User: The binder covers a surface of helices and loops on a restriction endonuclease from Erysipelothrix. What do its two helices touch there?

Target sequence: MSFISSLFKTRTPKHILEVRNQKEFINYFLELLPLLGYDSIQVPESKYAHGVNVVAKKDGMRCAFKIVFNPREVGTEPISELAAALVFHKAKIGIVVTNGAFTEKAEQYSNIKRINLWDVYHLDKLETRLNL

Starting binder: DDDDDDFDDFLNFDDDDYAPEDRKALRRFRKIFMRAYQRYKKEYKEAKKAGDKKKAKKAKKQIKLIKQRFRIIMKRLKKRFRRRLKKKELEEEE

Computed backbone of the complex, before any changes:
């Protein structure tokens, strides 16, 4: 807990709109997660990732994250892939994260598959709530 | 100069179309987009001066991509915020 407050004072994560590629996005996200109260943060080895970029835990709930760097809209495919991958990571919660936007079909599909969607606006609100 | 005209189109909105907190969010997003856009433009100019054609081409591509993303994101946010205001007004109608 005190380390999170200390990190807050000494370093500010880059804003999501300043991320330039997938690797920077993952690094940005790995810095964001502890500030949101996630722990046990891991990047699965590529062989066992099944399309999942980050796994973490919050409030006793194991979460799997699929991070999509996309300069255009994100459709249903990443949502379907993450839903299928949850069992491999023993995750109860799946979240697709993008620095862009989701299509209307993706938003409808995510409700059906019970996959959470974090678009660029969601990430900006998290940054604002964290005073970043 | 084509870049400047594009941003003007995205930045215009009628205050009456949005709740106060949503107007603040649109202005914040405009500011953040402008900062990122200007940073990429600076990188492009610096790469051109240095004769670094590879770096200049990469920066020019980023300028194009950020403008396209900004258009899509702002369009969706404006639509979402207008829907939110309309829903709130219907709930307060009595």
């Amino acid at each position: 807990m005190s380390f999170i407050s200390s990190l807050f004072k000494t370093r500010t994560p880059k804003h999501i709109l300043e991320v330039r590629n997938q690797k920077e996005f993952i690094n940005y996200f790995l810095e964001l997660l502890p500030l949101l109260g996630y722990d046990s943060i891991q990047v699965p080895e590529s062989k066992y990732a099944h399309g999942v970029n980050v796994v973490a835990k919050k409030d006793g709930m194991r979460c799997a994250f699929k991070i999509v760097f996309n300069p255009r809209e994100v459709g249903t495919e990443p949502i379907s892939e993450l839903a299928a991958a949850l069992v491999f990571h023993k995750a109860k919660i799946g979240i697709v994260v993008t620095n862009g936007a989701f299509t209307e079909k993706a938003e409808q599909y995510s409700n059906i598959k019970r996959i959470n969607l974090w678009d660029v606006y969601h990430l900006d609100k998290l940054e604002t709530r964290l005073n970043l | 100069d084509d870049d400047d005209d594009d941003f003007d189109d995205f930045l215009n909105f009628d205050d009456d179309d949005y709740a106060p907190e949503d107007r603040k969010a649109l202005r914040r997003f405009r500011k953040i987009f402008m900062r990122a856009y200007q940073r990429y433009k600076k990188e492009y100019k610096e790469a051109k001066k240095a004769g670094d054609k590879k770096k200049a081409k990469k920066a020019k591509k980023q300028i194009k991509l950020i403008k396209q993303r900004f258009r899509i994101i702002m369009k969706r946010l404006k639509k979402r915020f207008r829907r939110r205001l309309k829903k709130k007004e219907l709930e307060e109608e009595e």

Expert: The first helix lies across target Leu17, Val120 and Tyr121, with salt bridges to target Glu18, Arg20 and Asp124. The second reaches the target loops around Arg72 and Ala101. All structures and outcomes here are computational, so every change in binding is predicted rather than measured. Each design edits the binder and is compared with the parent sequence, the best so far.

User: What happens with p.Arg28Glu and p.Glu43Leu?

Expert: The modelled interaction gets much weaker, and the binder cannot be placed reliably. Binder Arg28 pairs with target Asp124, and binder Glu43 with target Arg20. Reversing one charge and removing the other probably undoes both pairings.

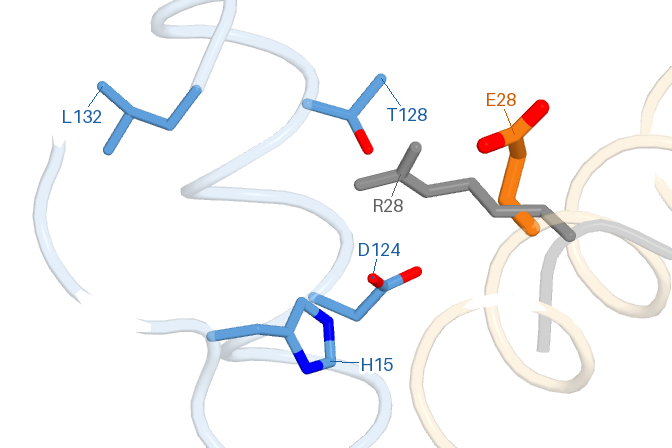
p.Arg28Glu overlaid on the parent pose near target Asp124 and Thr128, with the old side chain gray, the new orange and target residues blue. Throughout, dashed lines are the polar contacts of just the one model drawn; the description keeps to bonds found in a majority of the models.

User: How about p.Phe29Pro, p.Arg39Thr and p.Arg69His?

Expert: The calculation strongly disfavors them and finds no dependable pose. Binder Phe29 covers target Leu17, Val120, Tyr121 and Asp124, and proline may disrupt its helix. That could outweigh relieving the repulsion between binder Arg39 and target Arg20. Binder Arg69 only grazes the target in the parent sequence.

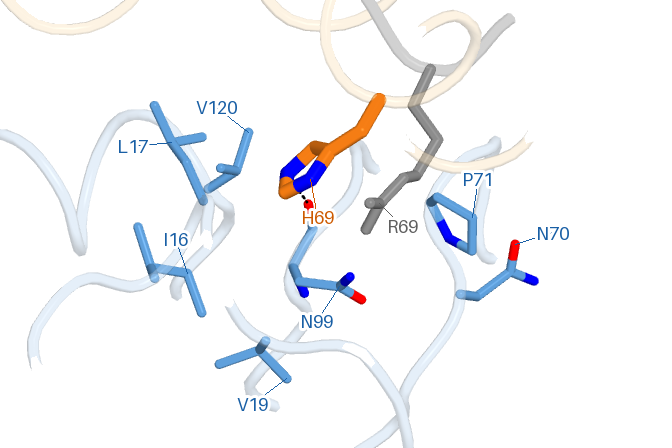
p.Arg69His near target Leu17, Pro71 and Asn99.

User: And p.Phe33Met, p.Arg80Leu and p.Arg84Tyr?

Expert: These are predicted to be damaging, with an uncertain pose. Binder Phe33 and Arg84 have little contact to lose, so the likeliest cost is binder Arg80's salt bridge to target Asp119, which leucine cannot make.

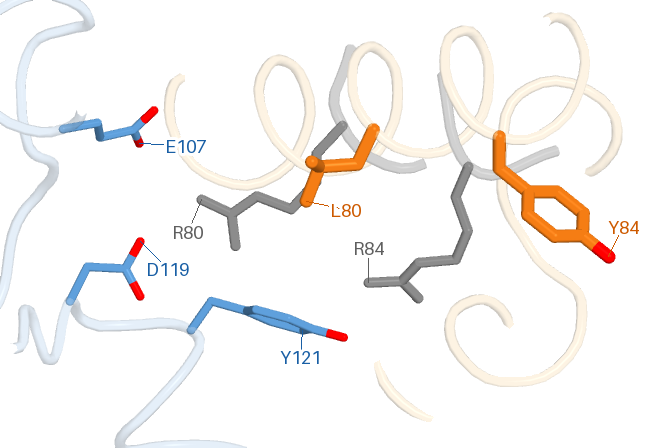
p.Arg80Leu and p.Arg84Tyr overlaid on the parent pose near target Asp119 and Tyr121.

User: What do p.Phe29Ile and p.Ile32Met do?

Expert: The modelled interaction gets stronger, and this becomes the parent sequence. Binder Ile29 keeps target Tyr121 and Asp124, while binder Met32 keeps target Leu17. Binder Ala25 and Ala36 now touch target Tyr121 and Leu17 respectively, and binder Arg69 hydrogen-bonds to target Asn99's backbone. Perhaps the smaller, still hydrophobic residue 29 lets the helix settle closer, although binder Arg35 loses target Glu18.

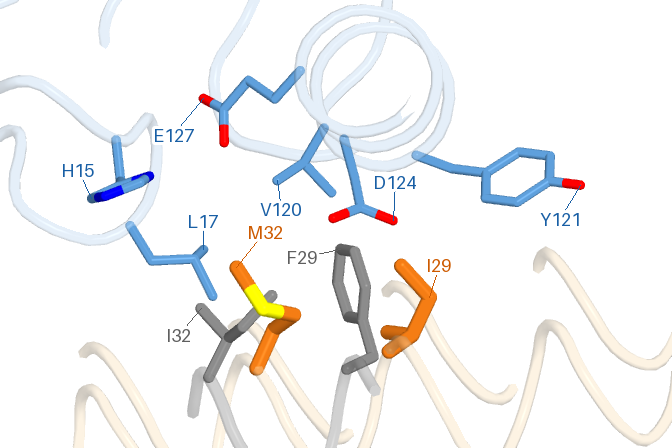
p.Phe29Ile and p.Ile32Met near target Leu17, Val120 and Tyr121.

User: Where do p.Ala25Tyr, p.Gln62Met and p.Arg76Pro lead?

Expert: They are predicted to be advantageous, and all are carried forward. Binder Tyr25 stays against target Tyr121, and its hydroxyl can account for a new hydrogen bond to target Asp119. Binder residue 62 moves from target Arg20 to Glu18. Binder Pro76 rests on target Arg72 and Glu73, giving up arginine's bonds to target Phe102, Glu104 and Glu107. The whole pose shifts and binder Glu43 loses its salt bridge, so no single edit can take the credit.

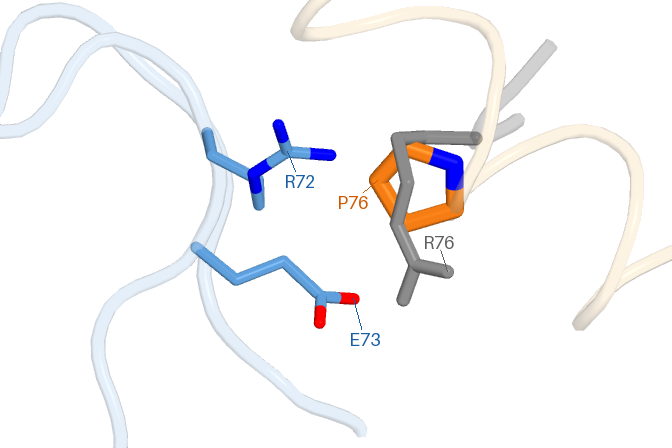
p.Arg76Pro near target Arg72 and Glu73, with the earlier binder overlaid on this design's pose.

User: What about p.Arg28Met, p.Leu65Ile and p.Arg84Lys?

Expert: This design is disfavored by the calculation. Binder Met28 still touches target Tyr121, but loses arginine's contact with target Lys125 and salt bridge to Asp124. Binder residue 65 leaves target Arg20, while residue 84 stays peripheral.

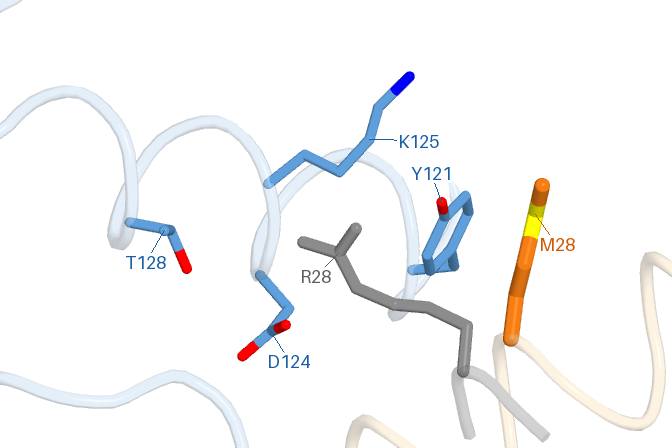
p.Arg28Met near target Tyr121, Asp124 and Lys125.

User: Suppose the edits are p.Arg28Asp, p.Met32Lys and p.Ile73Tyr.

Expert: They are predicted to be very damaging, leaving no trustworthy pose. An acid would face target Asp124, and a charge replaces the methionine covering hydrophobic target Leu17 and Val120. Tyrosine may also crowd target Gly100 and Ala101, where binder Ile73 sits.

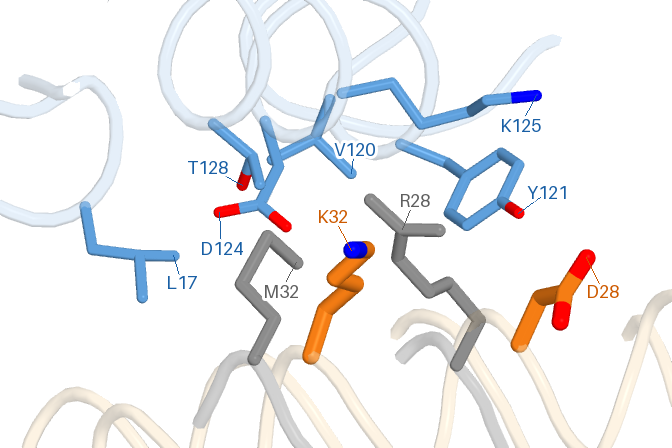
p.Met32Lys and p.Arg28Asp near target Leu17, Val120 and Asp124.

User: How do p.Arg39Val, p.Ile66Leu and p.Ile72Asp fare?

Expert: The modelled interaction gets weaker. Binder Asp72 gains a salt bridge to target Arg72 while leaving Pro71, and binder Leu66 settles against target Leu17. However, binder Val39 loses target His15 and the salt bridge to Glu18, and binder Tyr40 stops resting on that glutamate. The losses apparently outweigh the gains.

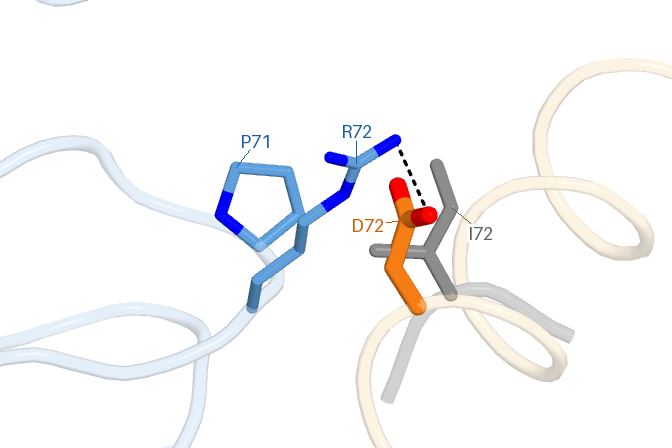
p.Ile72Asp near target Pro71 and Arg72.

User: What follows from p.Arg28Lys and p.Phe33Tyr?

Expert: They are predicted to be tolerated, with about no change, so the parent sequence stays. Either ring at binder position 33 lies on target Leu17. Binder Lys28 keeps target Tyr121 but loses the Asp124 salt bridge, and other contacts with target Tyr121 and Glu18 lapse. The contacts do not explain why this costs so little.

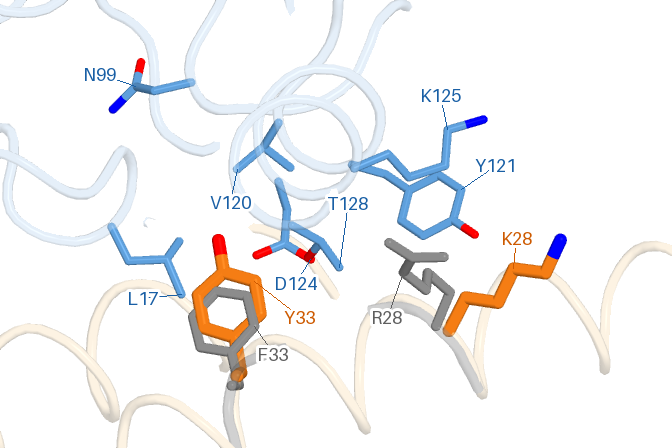
p.Arg28Lys and p.Phe33Tyr near target Leu17, Tyr121 and Asp124.

User: And p.Arg28Ile, p.Arg35Ala and p.Pro76Leu?

Expert: The calculation disfavors these heavily, and the pose is unresolved. Binder Arg28 and Arg35 both pair with target Asp124, so removing both charges may leave that acid without a partner. Leucine's effect beside target Arg72 and Glu73 cannot be separated out.

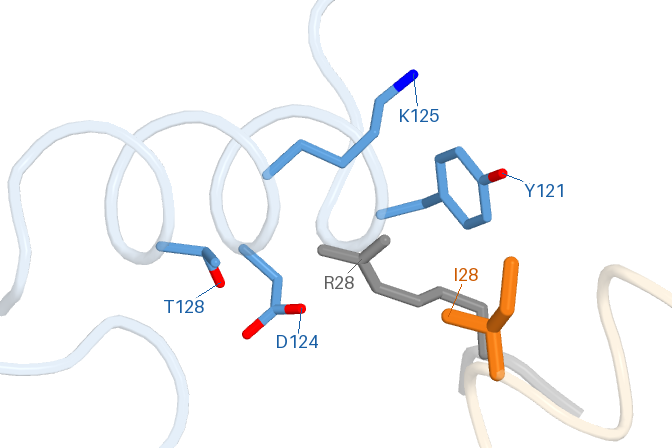
p.Arg28Ile overlaid on the parent pose near target Tyr121 and Asp124.

User: What is the result of p.Arg39Lys and p.Arg69Met?

Expert: The modelled interaction becomes far weaker. Binder Lys39 retains the salt bridge to target Glu18, though not the His15 contact. Binder Met69 keeps target Pro71 but loses Phe69 and arginine's hydrogen bond to the Val19 backbone. Methionine's side chain cannot donate that bond, making it the likelier cause.

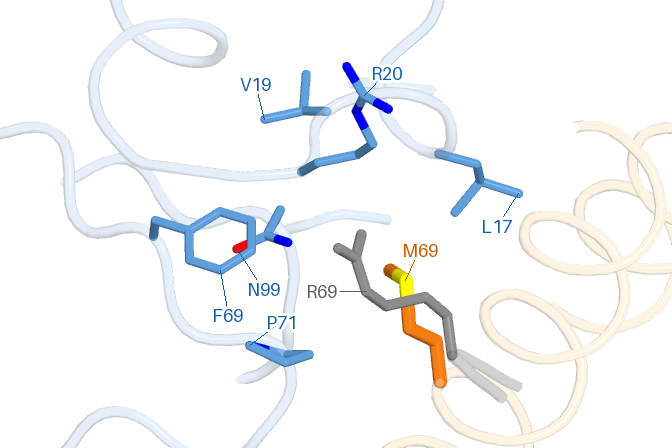
p.Arg69Met near target Val19, Phe69 and Pro71.

User: How about p.Tyr40His, p.Leu65Arg and p.Ile73Pro?

Expert: Severe damage is predicted. Binder His40 still hydrogen-bonds to target Glu18 but no longer lies against it. Binder Arg65 brings a like charge to target Arg20, and binder Pro73 leaves target Gly100 and Ala101. Repulsion and lost packing may both contribute.

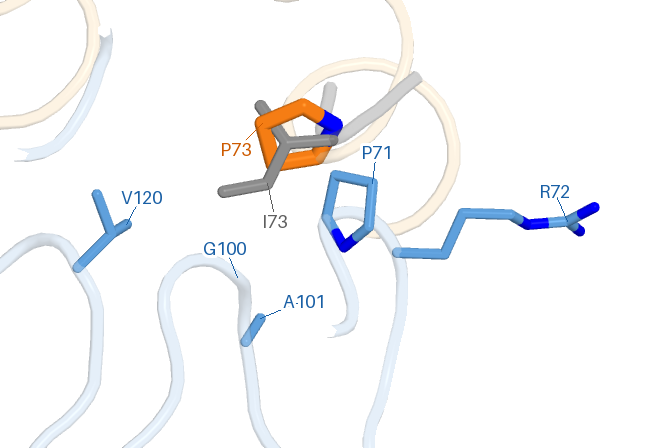
p.Ile73Pro near target Pro71, Gly100 and Ala101.

User: What comes of p.Arg39Asn, p.Met62Ile and p.Ile73Trp?

Expert: These are strongly disfavored by the calculation, with no reliable placement. Asparagine cannot form binder Arg39's salt bridge to target Glu18, which binder Met62 also touches. Tryptophan may be too bulky against target Gly100 and Ala101.

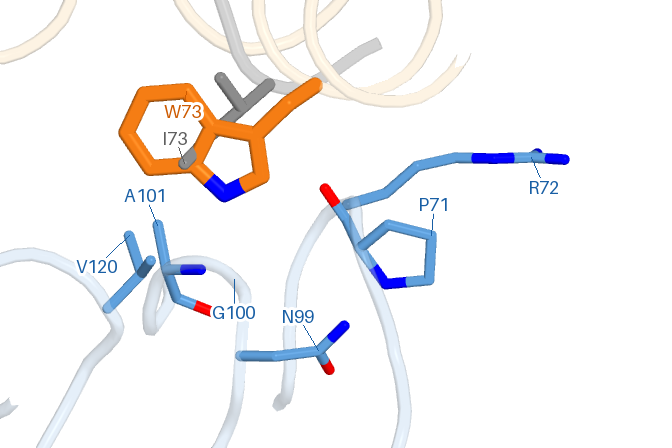
p.Ile73Trp near target Gly100 and Ala101.

User: What do p.Tyr25Gly, p.Arg28Lys and p.Pro76Arg give?

Expert: The modelled interaction weakens sharply, and the pose is in doubt. Glycine removes the side chain linking binder position 25 to target Asp119 and Tyr121. Arginine at binder position 76 may meet repulsion from target Arg72 in the shifted pose. Binder Lys28, tolerated earlier, is less suspect.

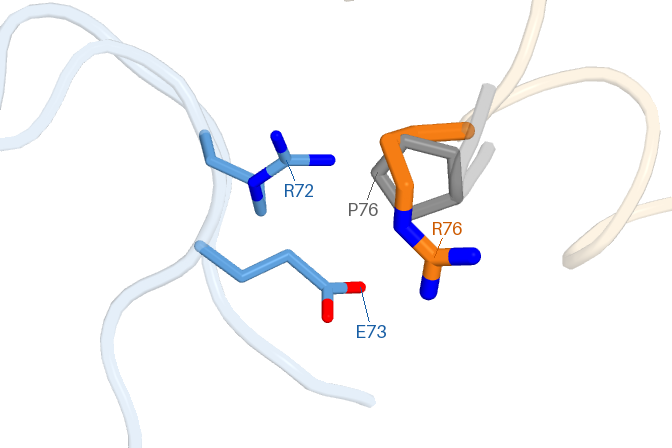
p.Pro76Arg overlaid on the parent pose near target Arg72 and Glu73.

User: And p.Leu65Ile, p.Arg69Lys and p.Arg84Gln?

Expert: They are predicted to be highly damaging, although binder Gln84 gains a hydrogen bond to target Glu104. Binder Ile65 loses target Arg20. Binder Lys69 keeps the bond to target Val19's backbone but leaves Phe69 and Pro71, suggesting that arginine's broad, flat end also matters for packing.

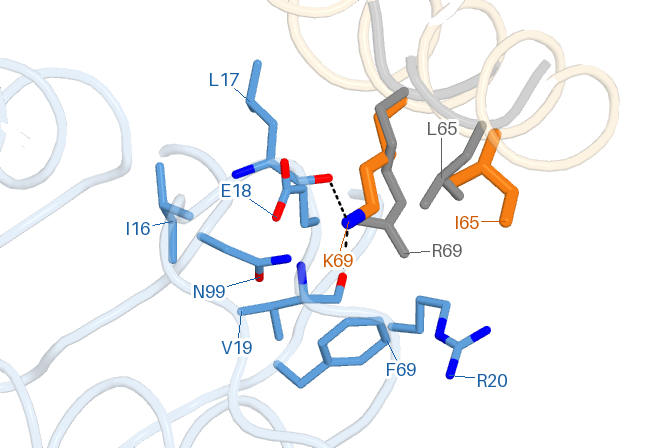
p.Arg69Lys and p.Leu65Ile near target Val19, Arg20 and Phe69.

User: What happens with p.Phe33Gln, p.Ile73Thr and p.Arg84Lys?

Expert: The calculation disfavors them by a wide margin. Binder Gln33 only brushes target Leu17, and binder Thr73 trades target Gly100 and Ala101 for a hydrogen bond to Pro71's backbone. Polar side chains seem poor substitutes for hydrophobic cover here. Binder residue 84 has little contact to lose.

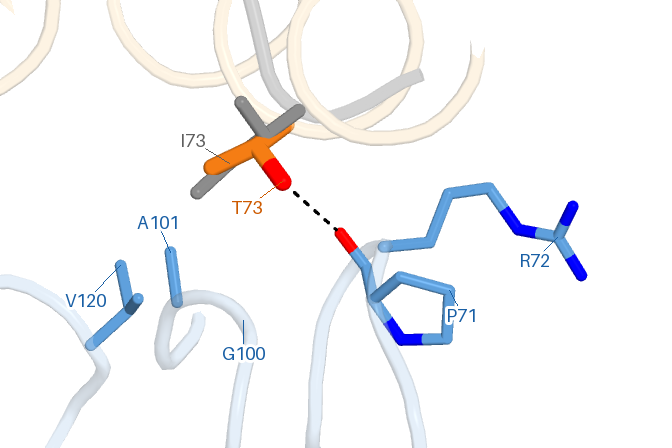
p.Ile73Thr near target Pro71, Gly100 and Ala101.

User: How do p.Arg39Lys, p.Leu65Met and p.Ile73Leu fare?

Expert: The calculation favors them, making this the parent sequence. Binder Lys39 keeps the salt bridge to target Glu18, and binder Leu73 still covers target Gly100 and Ala101. Binder Met65 touches target Glu18 as well as Arg20. Its longer reach may help, though the edits are not tested separately.

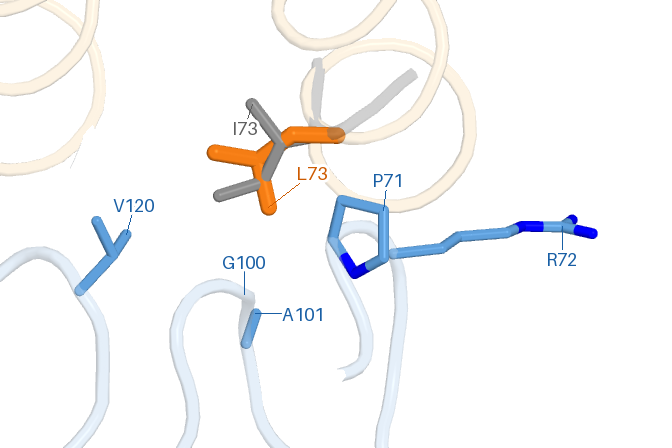
p.Ile73Leu near target Gly100 and Ala101.

User: What about p.Tyr25Leu and p.Lys39His?

Expert: The modelled interaction gets much weaker. Binder Leu25 still touches target Tyr121 but lacks a hydroxyl for Asp119, and binder Ile29 slips off that tyrosine. Binder His39, shorter and mostly uncharged, loses target Glu18. Either polar loss could be responsible.

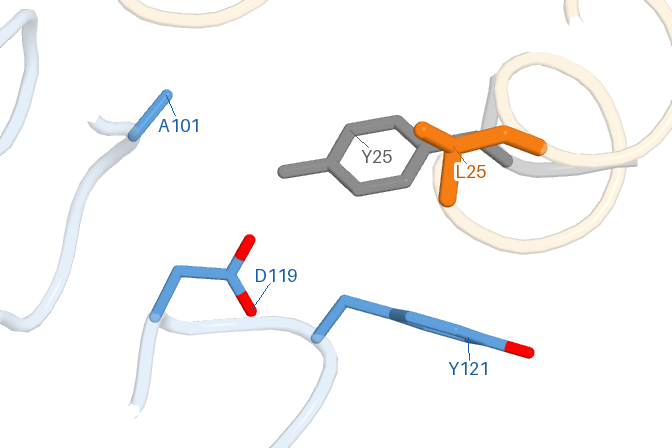
p.Tyr25Leu near target Asp119 and Tyr121.

User: And p.Met62Ile with p.Arg80Tyr?

Expert: The pair is predicted to be very damaging, with no convincing pose. Binder Arg80 forms a salt bridge to target Glu73, bonds to Phe102's backbone and lies against Glu104, a role neutral tyrosine probably cannot fill. Isoleucine may also miss binder Met62's contact with target Glu18.

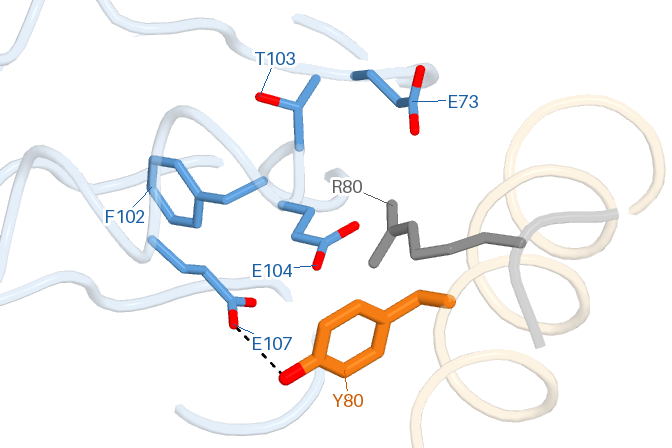
p.Arg80Tyr near target Glu73, Phe102 and Glu104.

User: Which design is best overall, and what does this target want?

Expert: The best carries p.Ala25Tyr, p.Phe29Ile, p.Ile32Met, p.Arg39Lys, p.Gln62Met, p.Leu65Met, p.Ile73Leu and p.Arg76Pro. Its modelled interaction is far stronger than the starting binder's, and its interface is predicted with confidence.

Final binder: DDDDDDFDDFLNFDDDDYAPEDRKYLRRIRKMFMRAYQKYKKEYKEAKKAGDKKKAKKAKKMIKMIKQRFRILMKPLKKRFRRRLKKKELEEEE

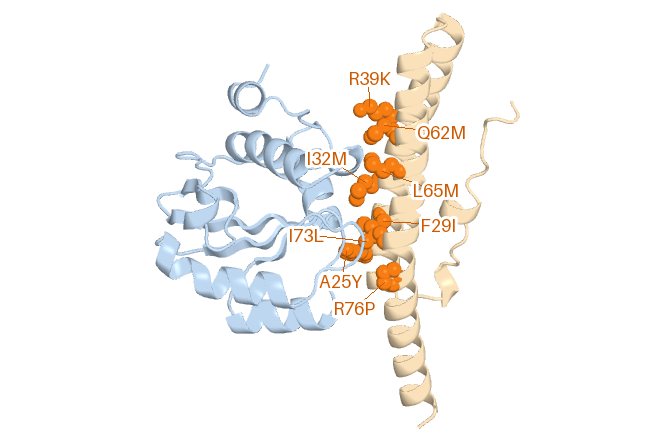
The final complex, with the target pale blue, the binder pale orange and side chains that differ from the start as orange spheres.

The predictions favor hydrophobic cover for target Leu17, Val120 and Tyr121, supplied by binder Ile29, Met32 and a ring at 33, with binder Tyr25 also bonding to target Asp119. They favor positive charges facing the target's acids: binder 28 and 35 at Asp124, 39 at Glu18, and 80 at Glu73. Binder Tyr40, Met62 and Met65 further enclose target Glu18.

Along the target loops, they favor binder Arg69 for both backbone bonding and packing, leucine or isoleucine at 73 against target Gly100 and Ala101, and binder Pro76 beside target Glu73.

They disfavor designs with an acid at binder 28, neutral residues at 39 or 80, arginine at 65, or aromatic, polar or proline replacements at 73. Since edits always come in groups, each single-position preference remains an inference.